Binder mutations against 7,8-dihydroneopterin aldolase

The target is 7,8-dihydroneopterin aldolase from Gammaproteobacteria: MDTIFVTDLRIEAVVGIWDWERALPQTVSIDLALAGDIRSAAAADRIDATFDYRAISKRVDAYVRASKFQLIETMAEKVAELIREEFAVPWVKVSVHKPWAVRGAQDVGITIERGER

The starting minibinder is: NKKLKKARKAAKNLLKYLEKMEGDSEILPSKEVESYMDVFYEVFGINFNLYGSPKKEGKRIAKYVLKKIDKLQ

Structure prediction before any mutation:
């Protein structure tokens, strides 16, 4: 099954447990991978024959921007749940990144896969 | 307090630096900005990223630090 992906969706969100984390939105980076069969969309050459990755991205952006999760694990779970339930996506992989959140490390994050391919 | 004065100076210098920036595009790492962020980490344990919009985010953290210092004095 083919994969449609969105990489480095940059969203300002409140995430974490420390006072400054609760007070200041940080930019998280989200990657999405959606399982699908692209053959019928390619054959028809039509935008409405494929996953609406634009609509999914906008929905995820709005959801995460309004969220105030303590854990990126929770953020990832809720984003995966949202995509699968609201867009009927059978399988999704969600990565949530907090760049520079650990001194000496460029990135720290979580990647989860939910559903069946 | 010596640490608080250092942090206040770093926050004010960061604001001055950001005021001179042209645009809010992606910024290559700057030793000057990194030095201000290091002070915020040293004094308050703040590990705030400037990943998305460095000018906007930099102003946000600098103002937060100044307000935090004012509450402690």
């Amino acid at each position: 099954m083919d994969t449609i992906f969105v990489t480095d969706l940059r969203i300002e969100a409140v995430v974490g447990i420390w006072d400054w984390e609760r007070a200041l939105p940080q930019t998280v980076s989200i990657d999405l991978a959606l399982a699908g069969d692209i053959r019928s969309a390619a054959a028809a050459d039509r935008i409405d024959a494929t996953f609406d990755y634009r609509a999914i991205s906008k929905r995820v952006d709005a959801y995460v921007r309004a969220s105030k999760f303590q854990l990126i694990e929770t953020m990832a779970e809720k984003v995966a749940e949202l995509i699968r339930e609201e867009f009927a996506v059978p399988w999704v992989k969600v990565s949530v990144h907090k760049p520079w959140a650990v001194r000496g490390a460029q990135d720290v994050g979580i990647t989860i896969e939910r559903g069946e391919r | 307090n010596k640490k608080l004065k250092k942090a206040r100076k770093a926050a004010k210098n960061l604001l001055k630096y950001l005021e001179k920036m042209e645009g809010d595009s992606e910024i290559l790492p700057s030793k000057e900005v990194e030095s201000y962020m290091d002070v915020f980490y040293e004094v308050f344990g703040i590990n705030f990223n400037l990943y998305g919009s460095p000018k906007k985010e930099g102003k946000r953290i600098a103002k937060y630090v100044l307000k935090k210092i004012d509450k402690l004095q």

All structures and outcomes here are computed predictions, and none has been tested by experiment.

1. Lys56, in the binder's third helix, forms a salt bridge with the target's Glu12. Should lysine 56 to arginine go into affinity maturation? It is optional, since predicted binding is about the same, and the starting design remains the baseline. Arginine keeps the bridge, so either positive side chain seems to serve.

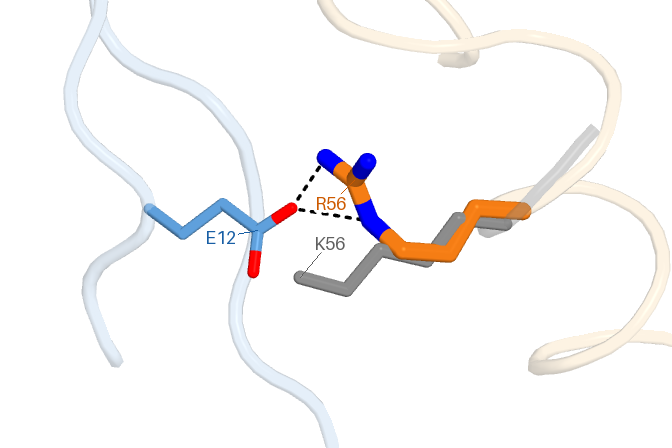
Lysine 56 to arginine beside target Glu12, with the old side chain gray, the new one orange and target residues blue. Throughout, dashed lines are the polar contacts of just the one model drawn; only those that persist from model to model count as bonds in the text.

2. The binder's loop residue Ile46 packs against the target's Trp20. If you tried isoleucine 46 to glutamine together with lysine 56 to arginine, what would you anticipate? The prediction is a steep decline, and the baseline stays. The mutant has no reliable placement on the target. Arg56 alone is tolerated, so losing isoleucine's hydrophobic contact probably matters in this setting.

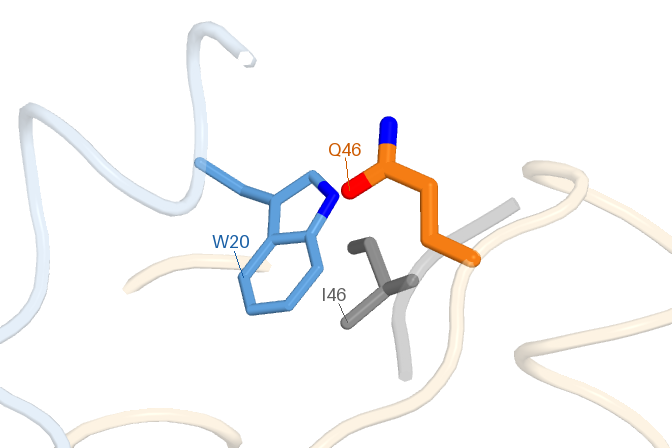
Isoleucine 46 to glutamine near target Trp20, with the mutant laid onto the earlier design's pose.

3. Gly45, in the same binder loop, only grazes the target's Trp20. How would you summarise the effect of glycine 45 to serine? Predicted binding is essentially unaltered, and the mutation is left behind. Ser45 hydrogen-bonds to Trp20 through its backbone, so the added side chain seems to contribute little.

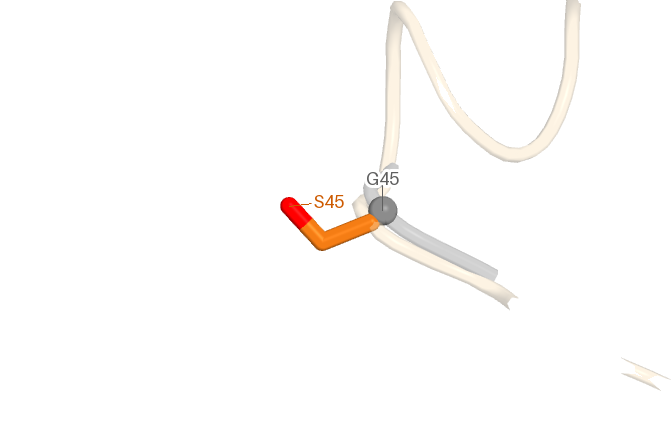
Glycine 45 to serine, with no target residue close enough to be drawn.

4. The binder's Ile46 still rests on target Trp20, and its Lys56 pairs with target Glu12. Is a mutant with isoleucine 46 to valine and lysine 56 to arginine a weaker or stronger partner? It is predicted to be much weaker and is dropped. Again no dependable pose emerges. Valine is hydrophobic but shorter, so reach may matter here.

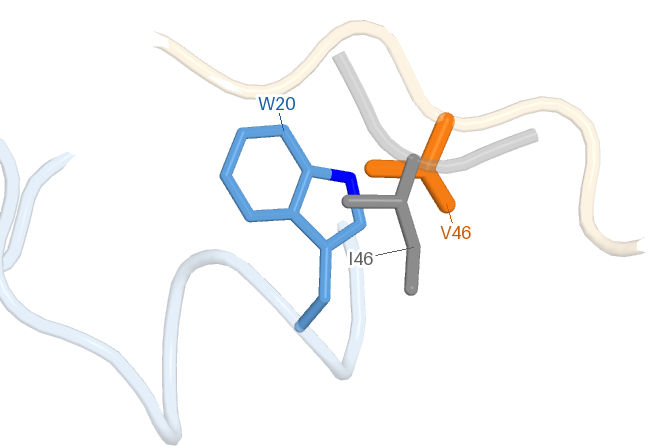
Isoleucine 46 to valine near target Trp20.

5. The binder's loop residue Tyr51 hydrogen-bonds to the target's Asp8 and lies against Arg10 and Pro99, while Ile46 meets Trp20. Should isoleucine 46 to glutamine and tyrosine 51 to glycine go forward together? Yes, they boost predicted binding, and this mutant becomes the baseline. The binder shifts, leaving Gly51 with little contact. Gln46 packs against the target's Trp18, Asp19 and Trp20 and hydrogen-bonds to the backbone of the last two. Given mutant 2, glutamine seems to depend on context: removing the tyrosine may let the loop settle where the amide finds partners.

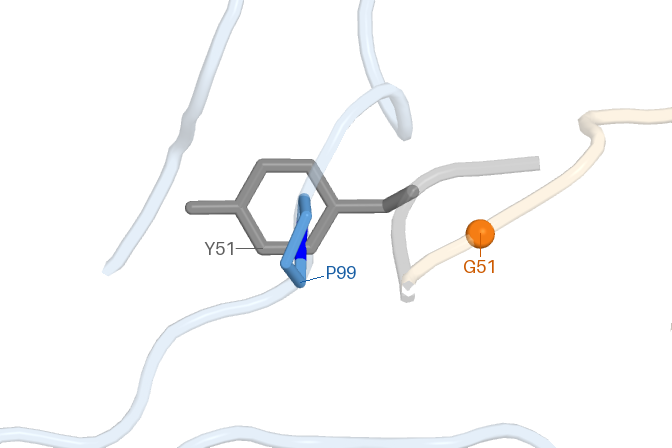
Tyrosine 51 to glycine near target Pro99, with the old binder laid onto the new pose.

6. The binder's loop residue Asn47 touches target Trp18 and makes a backbone hydrogen bond to Trp20; its third-helix Tyr64 lies against target Trp20, Ala23 and Leu24. What would you expect from asparagine 47 to aspartate with tyrosine 64 to tryptophan? An improvement is predicted, and both enter the baseline. Asp47 keeps the same contacts, while Trp64 covers target Asp19, Trp20 and Leu24. The binder's Gln46 also gains a hydrogen bond to Asp19, and its Arg60 reaches Leu24. The broader ring may suit this largely hydrophobic patch, though neither mutation is tested alone.

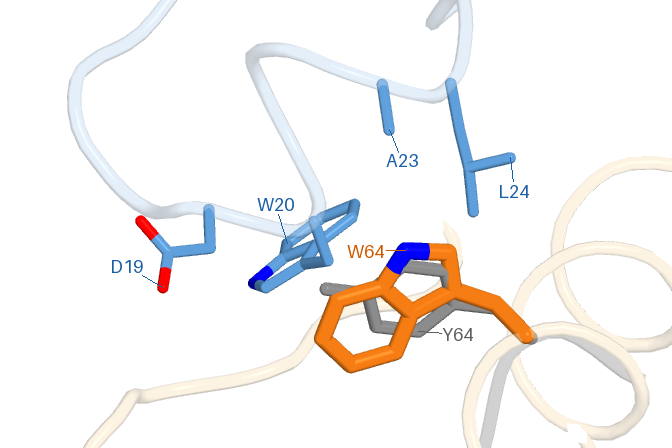
Tyrosine 64 to tryptophan among target Asp19, Trp20, Ala23 and Leu24.

7. The binder's loop residue Ser53 hydrogen-bonds to the target's Thr27. What is the consequence of serine 53 to arginine? Modelled binding hardly changes, and serine stays. Arg53 only brushes target Glu12 and Thr27, and two nearby hydrogen bonds also disappear, suggesting that these polar contacts are dispensable.

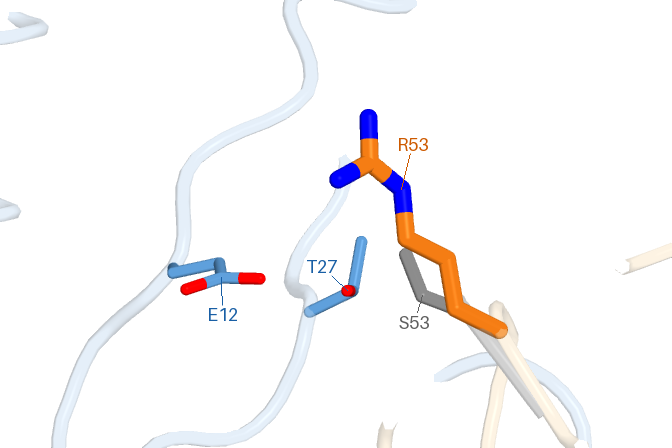
Serine 53 to arginine near target Glu12 and Thr27.

8. Glu34, in the binder's second helix, packs against target Arg103 and makes a backbone hydrogen bond to it; binder Gly51 skims target Pro99 and Trp100. Do glutamate 34 to lysine and glycine 51 to phenylalanine make a weaker or stronger partner? A far weaker one is predicted, so neither is kept. Phe51 packs against target Arg10, Thr27, Ser29 and Pro99, but Lys34 leaves Arg103, and binder Gln46 loosens its hold on Asp19. The ring may displace the loop, or lysine may be repelled by Arg103.

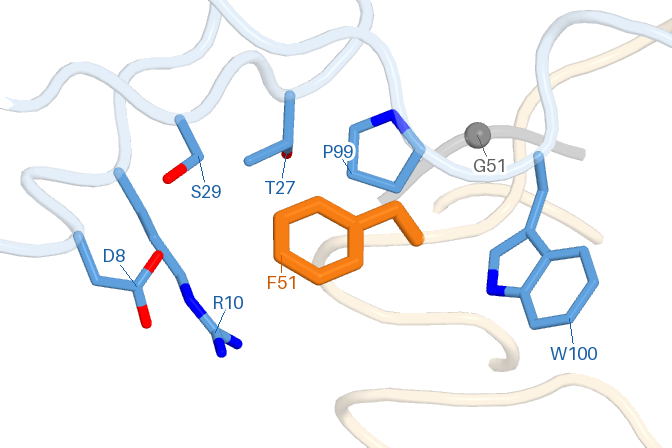
Glycine 51 to phenylalanine amid target Asp8, Arg10, Thr27, Ser29, Pro99 and Trp100.

9. The binder's loop residue Phe48 rests on target Trp20, and its Trp64 on Asp19, Trp20 and Leu24. Should phenylalanine 48 to tyrosine and tryptophan 64 to tyrosine be adopted? No, together they undermine predicted binding. Both tyrosines still meet Trp20, but binder Gln46 loses its bond to that residue's backbone, and binder Arg60 leaves Leu24. This fits a preference for tryptophan at 64, although the hydroxyl added at 48 could also be responsible.

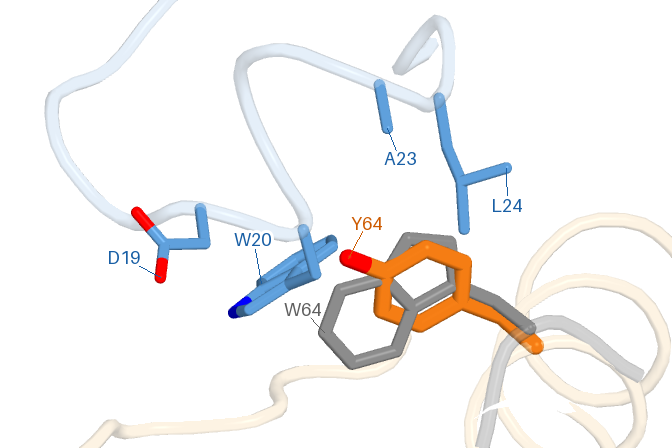
Tryptophan 64 to tyrosine beside target Asp19, Trp20, Ala23 and Leu24.

10. The binder's Gly51 lies lightly against target Pro99 and Trp100, and the backbone of Gly52 hydrogen-bonds to target Arg10. If you tried glycine 51 to valine with glycine 52 to aspartate, what would follow? Predicted binding falls sharply, and the glycines stay. Both new residues merely graze target Trp100, while neighbouring binder residues lose contacts with Gln26 and Thr27. The loop may need glycine's flexibility at one position or both.

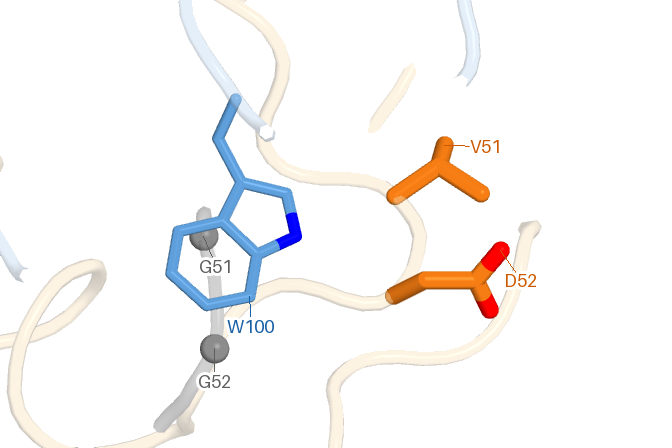
Glycine 51 to valine and glycine 52 to aspartate near target Trp100, with the old binder laid onto the new pose.

11. Glu57, in the binder's third helix, packs against target Gln26 and hydrogen-bonds to both the side chain and backbone of Thr27. How would you sum up glutamate 57 to lysine? Predicted binding is greatly reduced, and the baseline stands. Lys57 gains a salt bridge to target Glu12 and keeps one bond to Thr27, but loses the backbone bond and the Gln26 contact. Glutamate can accept a hydrogen bond from a backbone NH and lysine cannot, which may outweigh the new charge pair.

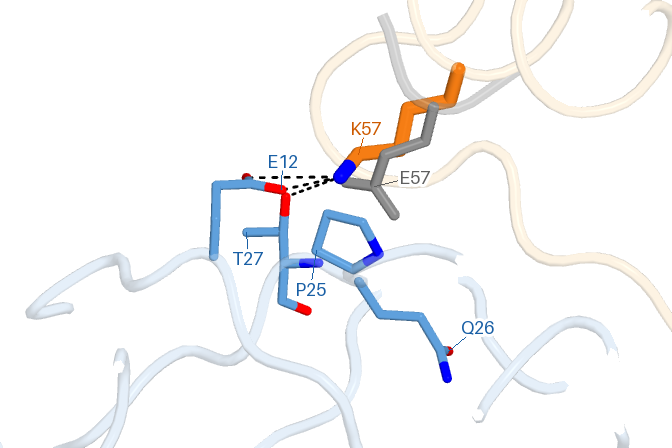
Glutamate 57 to lysine near target Glu12, Pro25, Gln26 and Thr27.

12. The binder's second-helix Asp38 forms a salt bridge with target Arg103, and its Gln46 grips target Trp18, Asp19 and Trp20. Is the partner weaker or stronger with aspartate 38 to glutamate and glutamine 46 to asparagine? Much weaker, the prediction says, so both are discarded. Glu38 loses the bridge. Asn46 retains the bonds to the target backbone but loses the packing and additional hydrogen bond with Asp19. Each mutation preserves chemistry, so length probably matters at one site or both.

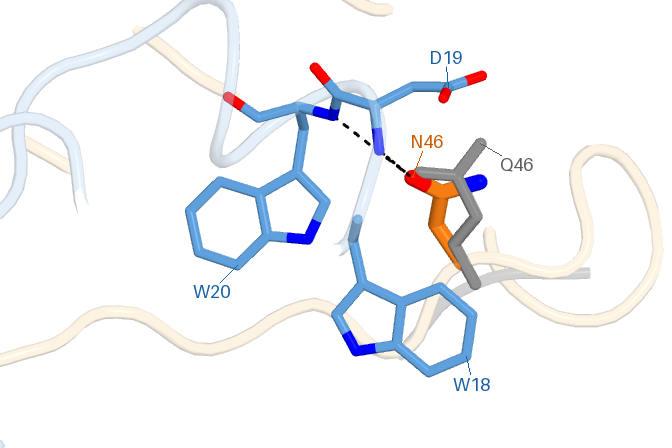
Glutamine 46 to asparagine beside target Trp18, Asp19 and Trp20.

13. The binder's Gly52 reaches target Arg10 through a backbone hydrogen bond. Is glycine 52 to serine worth taking forward? It is optional, with predicted binding about level, and glycine is retained. Ser52 hydrogen-bonds to Arg10 and touches target Pro99, while bonds to Gln26 and Thr27 are lost elsewhere. Gains and losses may cancel; glycine is apparently not essential here.

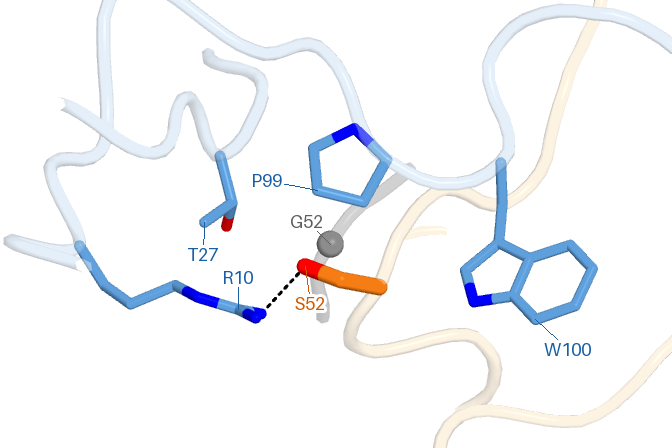
Glycine 52 to serine near target Arg10, Thr27, Pro99 and Trp100.

14. The binder's Phe48 sits on target Trp20, while its third-helix Arg60 pairs with target Glu12 and packs against Leu24. What would you anticipate from phenylalanine 48 to tryptophan plus arginine 60 to isoleucine? A large decline is predicted, and neither is carried on. Both packing contacts survive, but the salt bridge goes, leaving binder Glu57 near the like-charged Glu12. Lost charge balance is a plausible cause, though the bulkier Trp48 may also disturb the loop.

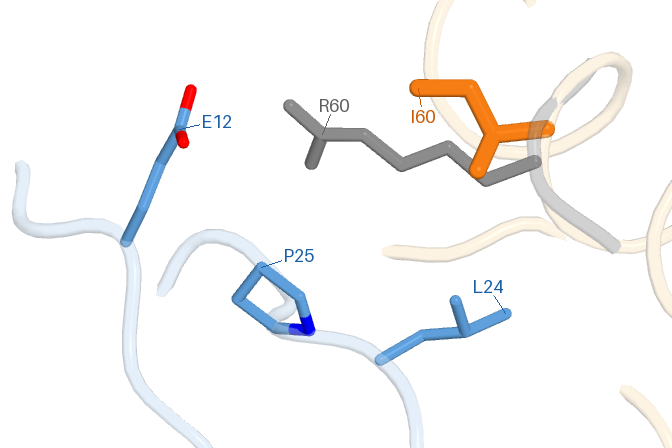
Arginine 60 to isoleucine near target Glu12, Leu24 and Pro25.

15. The binder's Asp47 touches target Trp18, and its backbone hydrogen-bonds to Trp20. What does aspartate 47 to tyrosine do to binding? The prediction is virtually unchanged, so aspartate stays. Tyr47 makes the same contacts, suggesting that the backbone matters more here than the side chain.

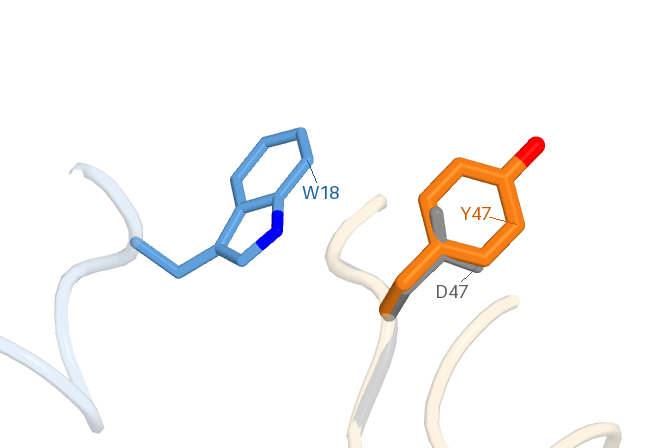
Aspartate 47 to tyrosine beside target Trp18.

16. The binder's loop residue Asn49 packs against target Trp20 and Ala101 and hydrogen-bonds to Gln26. Does asparagine 49 to tyrosine give a weaker or stronger partner? A stronger one is predicted, and this mutant becomes the baseline. Tyr49 packs against target Trp20, Glu21, Gln26, Lys98 and Ala101, hydrogen-bonding to Glu21, Gln26 and Lys98. Its ring probably fills space that asparagine leaves empty, while its hydroxyl suits the polar surroundings.

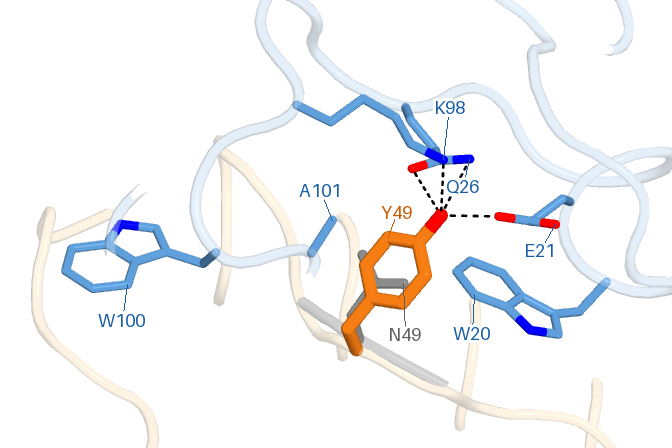
Asparagine 49 to tyrosine among target Trp20, Glu21, Gln26, Lys98, Trp100 and Ala101.

17. The binder's Ser53 bonds to target Thr27, and its Lys56 to target Glu12. Should serine 53 to arginine and lysine 56 to arginine go in together? They are optional, since modelled binding is little affected, and the baseline holds. Arg53 packs against Thr27 and Arg56 keeps the salt bridge. Both positions seem tolerant, as they do singly.

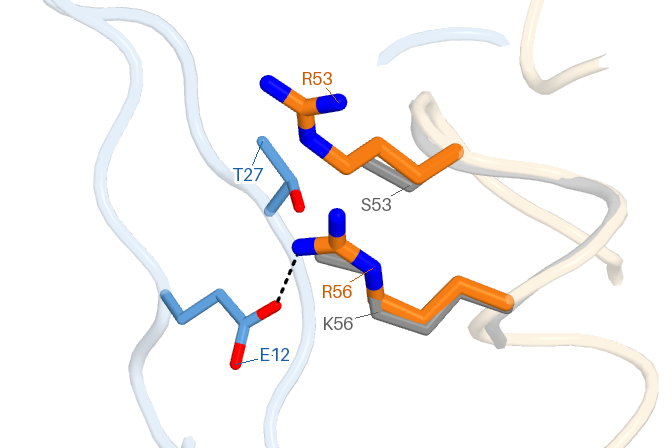
Serine 53 to arginine and lysine 56 to arginine near target Glu12 and Thr27.

18. In the binder's second helix, Glu34 packs against and bonds to target Arg103, which Met37 scarcely reaches. If you tried glutamate 34 to leucine with methionine 37 to leucine, what would you expect? Essentially no change is predicted, and neither is kept. Leu34 still packs against Arg103, without the hydrogen bond, and Leu37 remains peripheral. A negative charge at 34 seems unnecessary.

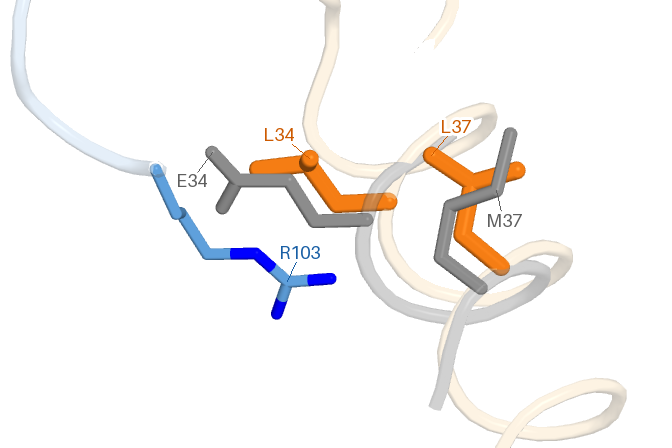
Glutamate 34 to leucine and methionine 37 to leucine near target Arg103.

19. The binder's Tyr49 packs against target Trp20 and bonds to Glu21, Gln26 and Lys98, while its Gly51 skims Pro99 and Trp100. How would you summarise tyrosine 49 to asparagine with glycine 51 to leucine? Predicted binding is severely reduced, and the baseline stays. Leu51 packs against Pro99, but Asn49 makes only glancing contacts. Undoing mutant 16 likely explains part of the loss. Asn49 sits more snugly when 51 is glycine, so leucine probably displaces the loop too.

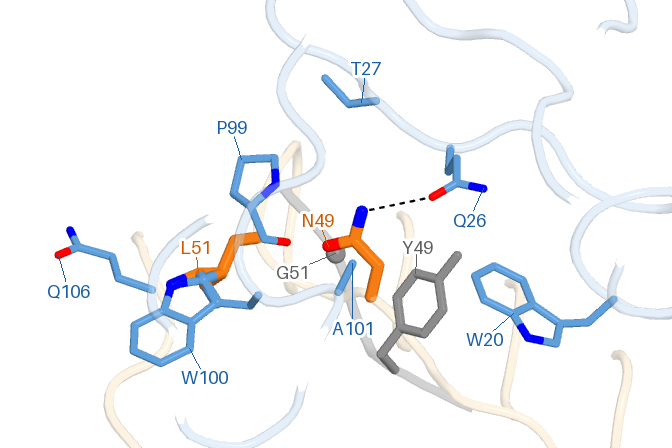
Tyrosine 49 to asparagine and glycine 51 to leucine near target Trp20, Gln26, Thr27, Pro99, Trp100, Ala101 and Gln106.

The best design is mutant 16, predicted to bind far better than the start, with a confidently modelled interface. It carries Gln46, Asp47, Tyr49, Gly51 and Trp64: NKKLKKARKAAKNLLKYLEKMEGDSEILPSKEVESYMDVFYEVFGQDFYLGGSPKKEGKRIAKWVLKKIDKLQ

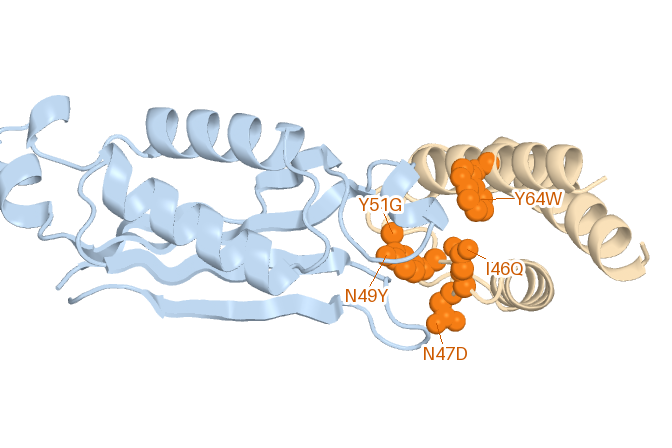
The final complex, with the target pale blue, the binder pale orange and side chains that differ from the start as orange spheres.

The predictions favor a binder that surrounds the target's Trp20, using Phe48, Ile61 and a large aromatic at 64, with Gln46 bonding to target Asp19 once the loop has shifted. Tyrosine at binder position 49, the only gain isolated by a single mutation, links Trp20 to the target's polar Glu21, Gln26 and Lys98. Around this core, they favor Glu57 against target Thr27, positive side chains at 56 and 60 facing target Glu12, and Asp38 facing target Arg103.

Binder positions 34, 37, 45, 47, 52 and 53 each tolerate some substitution. The predictions argue against lysine at 57 and, on evidence from paired mutations, against shortening residue 46, enlarging Phe48, removing the charge at 60 or replacing Gly51 with a bulky side chain. A new contact tends to be favored only when the existing grip on the target survives.